# Shaping a minibinder against GpW

The target is the GpW protein of Paracoccus chinensis, and the binder is a 93-residue miniprotein. All structures and outcomes here are model predictions, untested by experiment.

Target sequence: MALSYDEEVELRAAIPALRLAIVSGTLRVTYDGKTVEYRSIAEMKEALRYAEDTLGRPARPSAIRFTSSKGF

Starting design: SRLAAFKRRLEELAKEYPDNPIAAALIALEELMKEADGEGEFELTITAIDKKTGKKRTITIVLNKLSKKEMEEAVAVLNEVFGSNATFTAKPQ

Structure prediction before any mutation:
């Protein structure tokens, strides 16, 4: 799945925001008027891992380069 | 001092993330807060205009472990480094 420019910018900010919230022990982050309240620090760490994994994926053009191949 | 190191780090991150001052600021703040031992709790709001799209982006997060003095100084440095591209305000919780 390809990230839009706005999604990438948002994700690059969300990662350090989650890290700060984890360090401070707070369970709430508000981004552009949307508040996410987590049930636990463990849930925040899961969200952080997902965000980091998502940002670390190779870029995928919208075109045919990823046809039936095994990665890239 | 820690604030001088914080400012130097902010300037580096601003170059690394020229289009995302929110990310740059938050990375530097995380590093500052890891060494913090204060008692304050603050709601930080960051507002930035994306230069490529004109879109306004805002994040609000709670910070703790910083004294009032440290938070005020950090906000002043943030506004100094990013002043044309982002605004930083903090309120005591």
């Amino acid at each position: 799945m390809a990230l839009s420019y706005d999604e990438e910018v948002e994700l690059r900010a969300a990662i350090p925001a989650l890290r700060l919230a984890i360090v401070s022990g707070t369970l709430r982050v508000t981004y552009d008027g949307k508040t996410v309240e987590y049930r636990s620090i463990a849930e925040m760490k899961e969200a952080l891992r997902y965000a980091e994994d998502t940002l670390g994926r190779p870029a995928r053009p919208s075109a045919i380069r990823f046809t039936s191949s095994k990665g890239f | 001092s820690r604030l001088a190191a914080f400012k130097r780090r902010l300037e580096e991150l601003a170059k690394e993330y020229p289009d995302n001052p929110i990310a740059a600021a938050l990375i530097a703040l995380e590093e500052l807060m890891k060494e913090a031992d204060g008692e304050g709790e603050f709601e930080l709001t960051i507002t930035a205009i994306d230069k490529k799209t004109g879109k306004k982006r805002t994040i609000t997060i709670v910070l703790n472990k910083l004294s009032k003095k440290e938070m005020e100084e950090a906000v002043a440095v943030l506004n100094e480094v990013f002043g044309s591209n982002a605004t930083f305000t903090a309120k005591p919780q």

The binder's second helix lies against the target's helical face, covering Ala13, Pro16 and Leu20. Its second strand pairs with the target's backbone at Thr30 and Asp32 and hydrogen-bonds to Ser24. Binder Asp50, Lys52 and Thr53 gather around target Tyr5, while binder Arg57 forms a salt bridge with target Asp6.

Each variant changes the binder and is compared with the incumbent, the best design so far.

## Variant 1

What does D50L+T53F+T60N do, spanning both binder strands and the loop between them?

Prediction: It is expected to hurt, and is dropped. Binder Phe53 packs against target Tyr5 and Asp6, but Leu50 loses the aspartate's packing and hydrogen bond with Tyr5, which may outweigh that gain. Binder Asn60 keeps the backbone pairing with target Thr30.

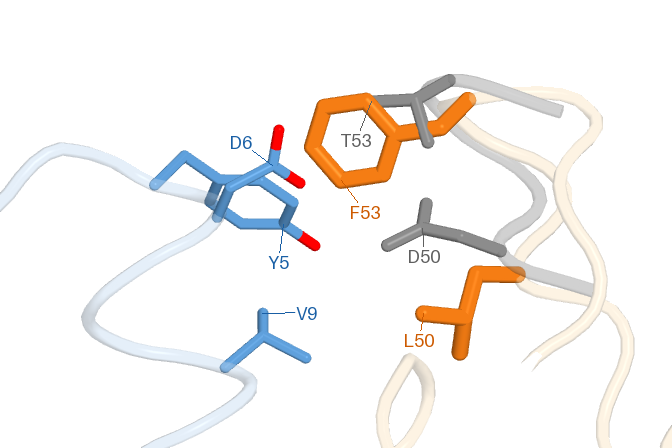
T53F and D50L near target Tyr5, Asp6 and Val9, with old side chains gray, new ones orange and target residues blue. Dashes in these pictures mark polar contacts in a single prediction; some don't hold up in repeat predictions, and the text doesn't count them.

## Variant 2

How does E30D+L63R, in the second helix and second strand, fare?

Prediction: It is strongly deleterious in the model, which finds no reliable binding arrangement. Binder Glu30 and Leu63 both cover target Leu20 in the incumbent. Shortening one and charging the other plausibly spoils that hydrophobic contact.

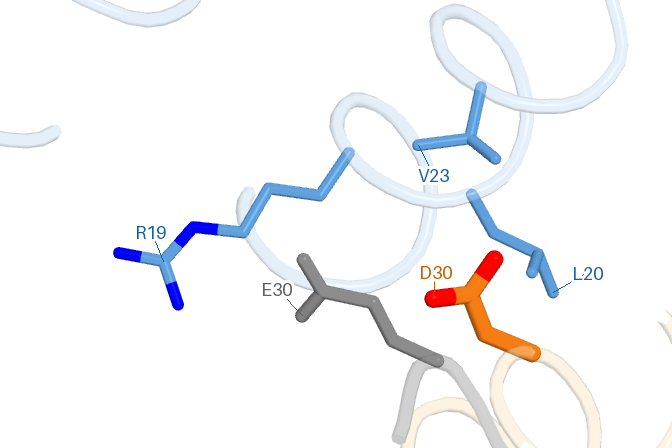
E30D beside target Arg19, Leu20 and Val23.

## Variant 3

What follows from D19Q+R57Q, which neutralizes a loop charge and a strand charge?

Prediction: Binding is expected to diminish sharply. Binder Asp19 only grazes target Tyr5, so the likelier cause is Gln57, which cannot keep the salt bridge to target Asp6. Nearby contacts with target Val9, Arg12 and Ala13 also fall away.

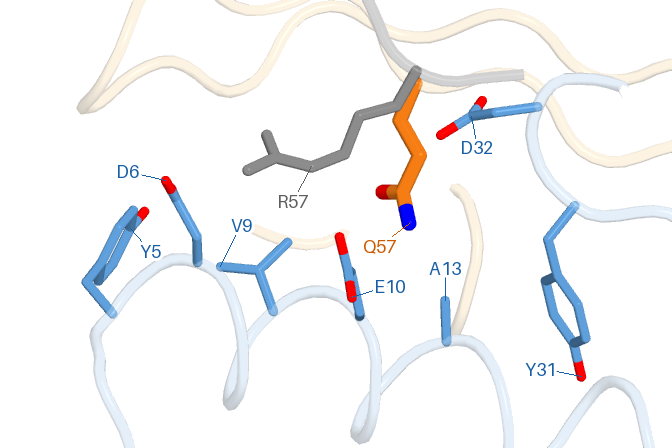
R57Q among target residues including Asp6, Val9 and Asp32.

## Variant 4

What happens with K55Y+I61F+K65I, all along the second strand?

Prediction: It is expected to hurt badly. Binder Phe61 keeps target Leu20 and reaches Val29, but gives up Ala17 and Ala21, suggesting the ring fits poorly beside these alanines. Binder Tyr55 finds no lasting contact, while Ile65 settles against target Val23.

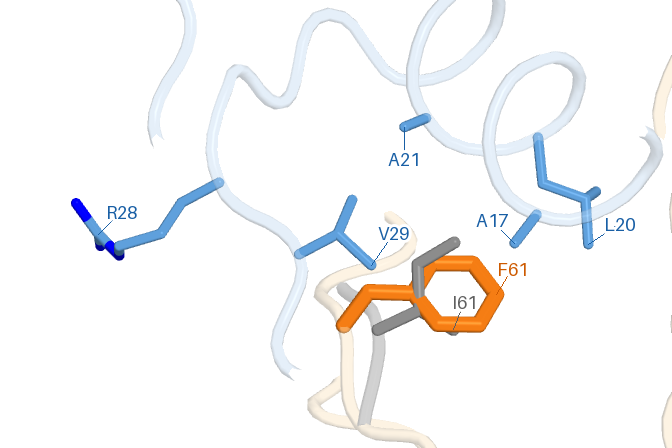
I61F near target Ala17, Leu20, Ala21 and Val29.

## Variant 5

How does D50F+K55R+K65A, across the two strands, compare?

Prediction: A steep drop in binding is expected. Binder Phe50 trades target Tyr5 for Val9, and binder Arg57 leaves Val9 and Asp6 to pair with target Asp32. The ring may be displacing that arginine. Binder Arg55 still only brushes target Asp6, and Ala65 loses a faint contact with target Val23.

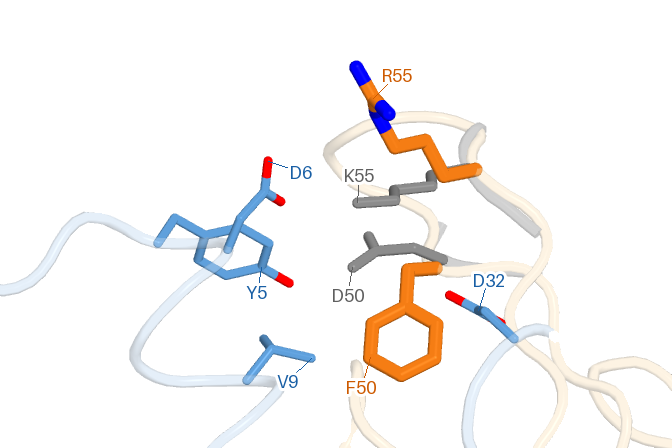
D50F and K55R with target Tyr5, Asp6, Val9 and Asp32.

## Variant 6

Does I22G+E30K+V62I, in the second helix and second strand, help or hurt?

Prediction: It is expected to hurt greatly, leaving the binder's placement uncertain. Glycine removes the side chain touching target Ala13 and may loosen the helix, while lysine puts a positive charge near target Arg19. The effect of enlarging binder Val62, beside target Thr26, cannot be separated from these.

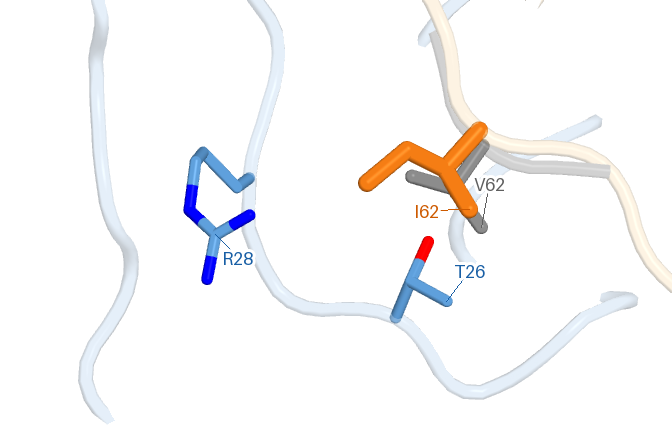
V62I near target Thr26 and Arg28, with the variant overlaid on the earlier design's pose.

## Variant 7

What about A23L+L26V+K55F, two helix changes and one at the start of the second strand?

Prediction: It is computed to be highly deleterious, with no dependable complex. Binder Ala23 sits against target Arg12 and Ala13, where leucine may not fit. Valine at 26 probably falls short of leucine's reach across target Pro16, Ala17 and Leu20. Position 55 has little contact to lose.

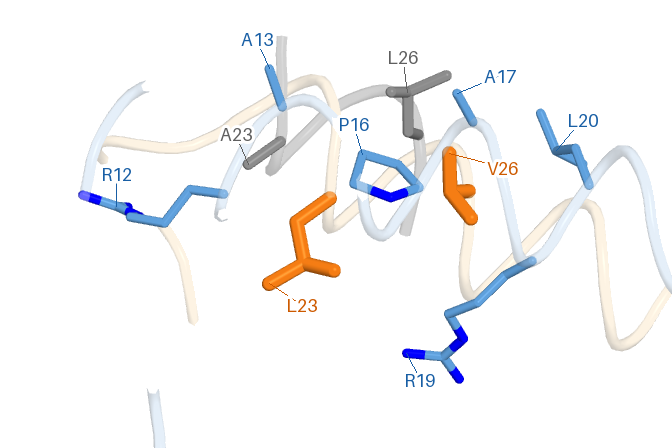
A23L and L26V facing target Arg12, Ala13, Pro16, Ala17 and Leu20.

## Variant 8

What if the helix change at 26 joins two strand changes, as L26V+R57D+I61F?

Prediction: Binding is expected to diminish severely, and no trustworthy pose emerges. Binder Asp57 would repel target Asp6, while Val26 and Phe61 both alter the packing around target Ala17 and Leu20. Any of the three could contribute.

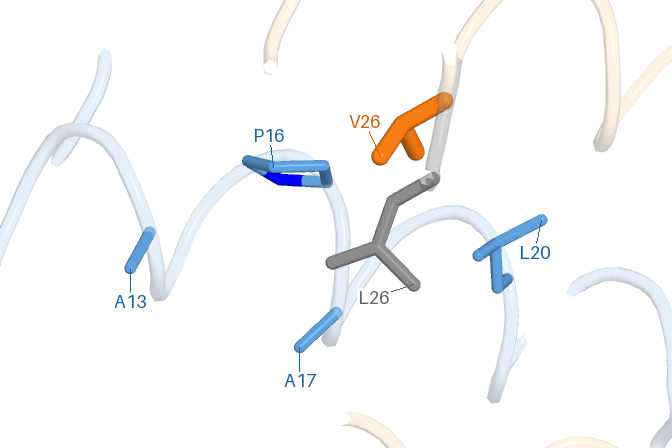
L26V beside target Ala13, Pro16, Ala17 and Leu20.

## Variant 9

What comes of L10A+M33L+E39S, in the first two helices and a loop?

Prediction: It is expected to help, and becomes the incumbent. Binder Leu33 keeps methionine's contact with target Leu20 but releases Val23, and binder Asn64 adds a backbone hydrogen bond to target Ser24. Positions 10 and 39 have no persistent target contact, so the interface only partly explains the gain.

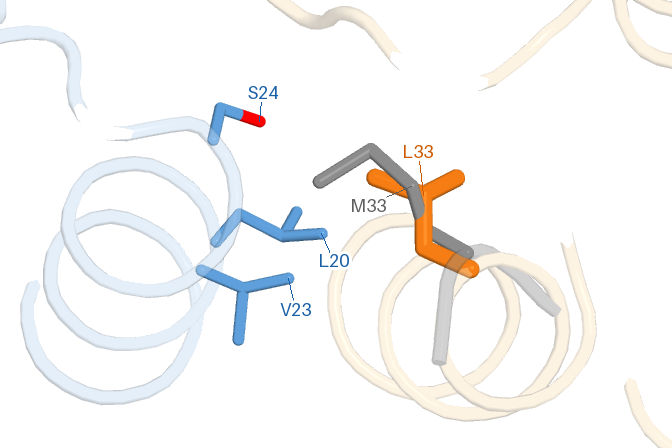
M33L near target Leu20, Val23 and Ser24.

## Variant 10

How does T53R+I61L, in the loop and second strand, perform?

Prediction: It is expected to boost binding, and both changes carry forward. Binder Arg53 keeps the packing on target Tyr5 and adds a second salt bridge to Asp6. Binder Leu61 touches target Ala17 as well as Leu20, whereas the incumbent's isoleucine reaches only Leu20. Either or both could be responsible.

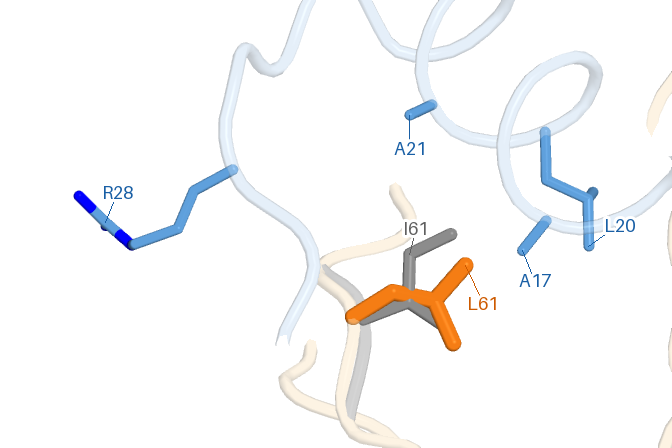
I61L with target Ala17, Leu20, Ala21 and Arg28.

## Variant 11

What does E30V+K52V+L61R do across helix, loop and strand?

Prediction: It is expected to hurt substantially, and the model cannot place the binder with confidence. Arginine brings charge into the nonpolar patch at target Ala17 and Leu20. The valines shorten side chains that rest on target Arg19 and Tyr5, probably compounding the loss.

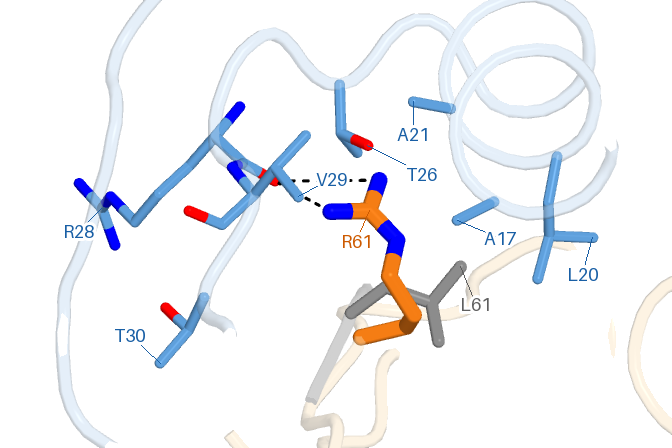
L61R among target residues including Ala17, Leu20 and Val29.

## Variant 12

What is the effect of Y17N+K55V+K56I, in a loop and at the start of the second strand?

Prediction: It is modelled as beneficial and becomes the incumbent. Binder Asn17 and Val55 make no stable target contact, and Ile56, like the lysine before it, only skims target Asp32. Binder Asp50 no longer crowds the like-charged target Asp6, while binder Ile22 eases off target Ala13. Valine and isoleucine favor strands, so the benefit may be indirect.

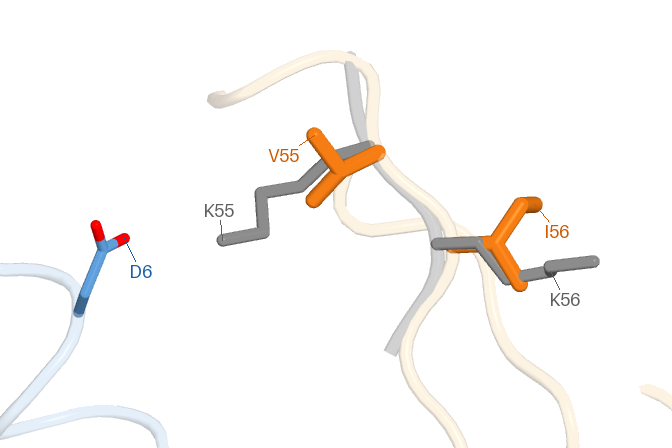
K55V and K56I near target Asp6.

## Variant 13

Where does I27T+V55K+E73K lead, changing two helices and restoring a strand lysine?

Prediction: It is expected to diminish binding. The smaller, polar binder Thr27 largely loses isoleucine's packing on target Pro16, a plausible cause. Binder Lys55 grazes target Asp6, binder Asp50 again approaches that like charge, and Lys73 has no steady partner on the target.

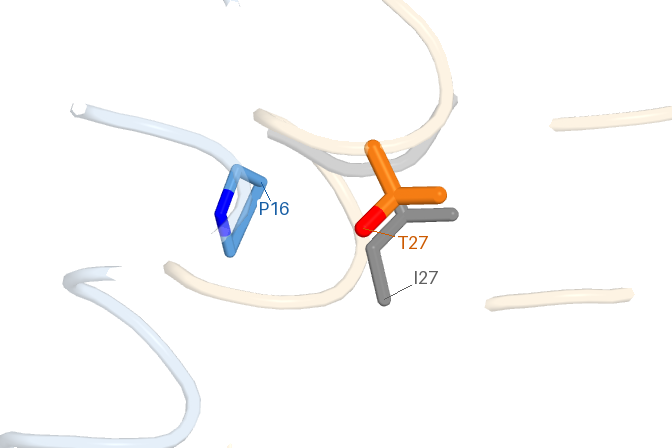
I27T beside target Pro16.

## Variant 14

What about R57T+T58I, two neighbors in the second strand?

Prediction: It is strongly deleterious in the model, with no convincing bound arrangement. Threonine cannot reproduce binder Arg57's salt bridge to target Asp6. Position 58 binds target Asp32 through its backbone, which isoleucine could in principle preserve, so the lost arginine is the likelier culprit.

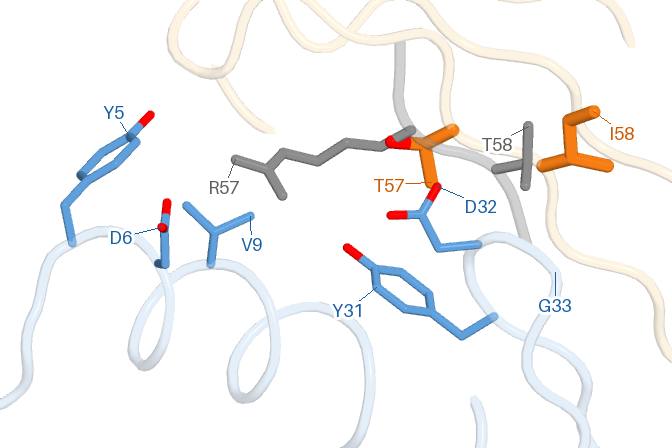
R57T and T58I near target Asp6, Val9, Tyr31 and Asp32.

## Variant 15

How does I22M+L33A+L61I, swapping nonpolar residues in the second helix and strand, fare?

Prediction: It is expected to hurt. Binder Met22 gains packing on target Ala13 and Ile61 adds target Ala21, but Ala33 hardly reaches target Leu20. Binder Leu26 also leaves Leu20, Glu30 loses a salt bridge to target Arg19, and Asp50 stops packing on target Tyr5. Those losses apparently outweigh the gains.

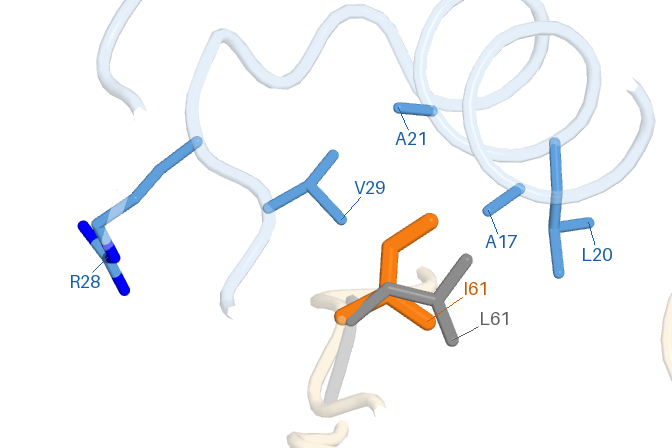
L61I with target Ala17, Leu20, Ala21 and Val29.

## Variant 16

What happens when the strand lysine returns with two helix changes, as A5E+V55K+V77A?

Prediction: It is computed to be neutral, so the incumbent stays. Binder positions 5 and 77 make no lasting target contact, and Lys55 just brushes target Asp6. Binder Asp50 nears Asp6 again while Leu29 gains packing on target Leu20. Neither Val55 nor separating the two aspartates seems decisive alone.

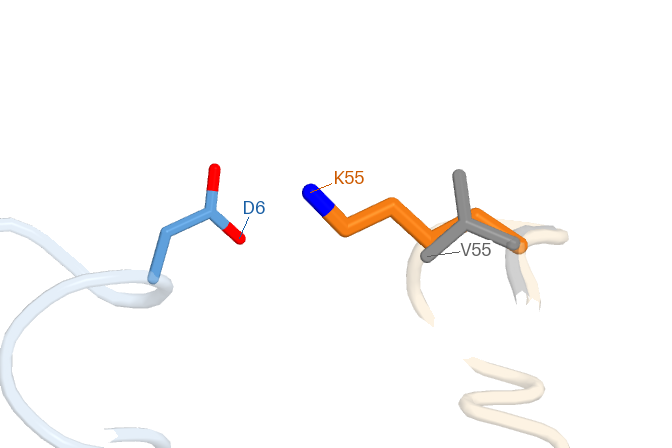
V55K near target Asp6.

## What this target wants

The best design is variant 12, carrying L10A+Y17N+M33L+E39S+T53R+K55V+K56I+I61L. It is predicted to bind far better than the start, with a confidently modelled interface.

Final design: SRLAAFKRRAEELAKENPDNPIAAALIALEELLKEADGSGEFELTITAIDKKRGVIRTITLVLNKLSKKEMEEAVAVLNEVFGSNATFTAKPQ

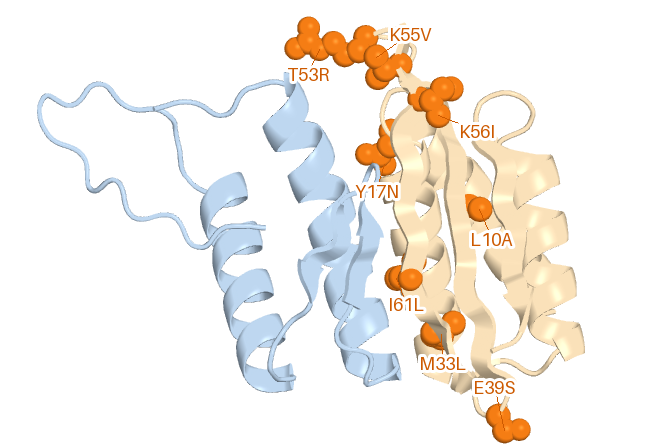
The final complex, with the target pale blue, the binder pale orange and side chains that differ from the start as orange spheres.

Because changes come in groups, individual preferences are inferred. The predictions favor aliphatic cover for target Pro16, Ala17 and Leu20, from binder Leu26, Ile27, Leu33, Leu61 and Leu63, with a small Ala23 against target Arg12 and Ala13. They favor complementary charges around that patch: binder Arg53 and Arg57 for target Asp6, and binder Glu30 for target Arg19. Binder Asp50 supplies a hydrogen bond to target Tyr5, while the strand from 58 to 64 bonds to target Asp32, Thr30 and Ser24.

The predictions disfavor removing Arg57, putting charge at 61 or 63, placing phenylalanine at 50 or 61, and shortening the helix side chains that cover target Pro16 and Leu20.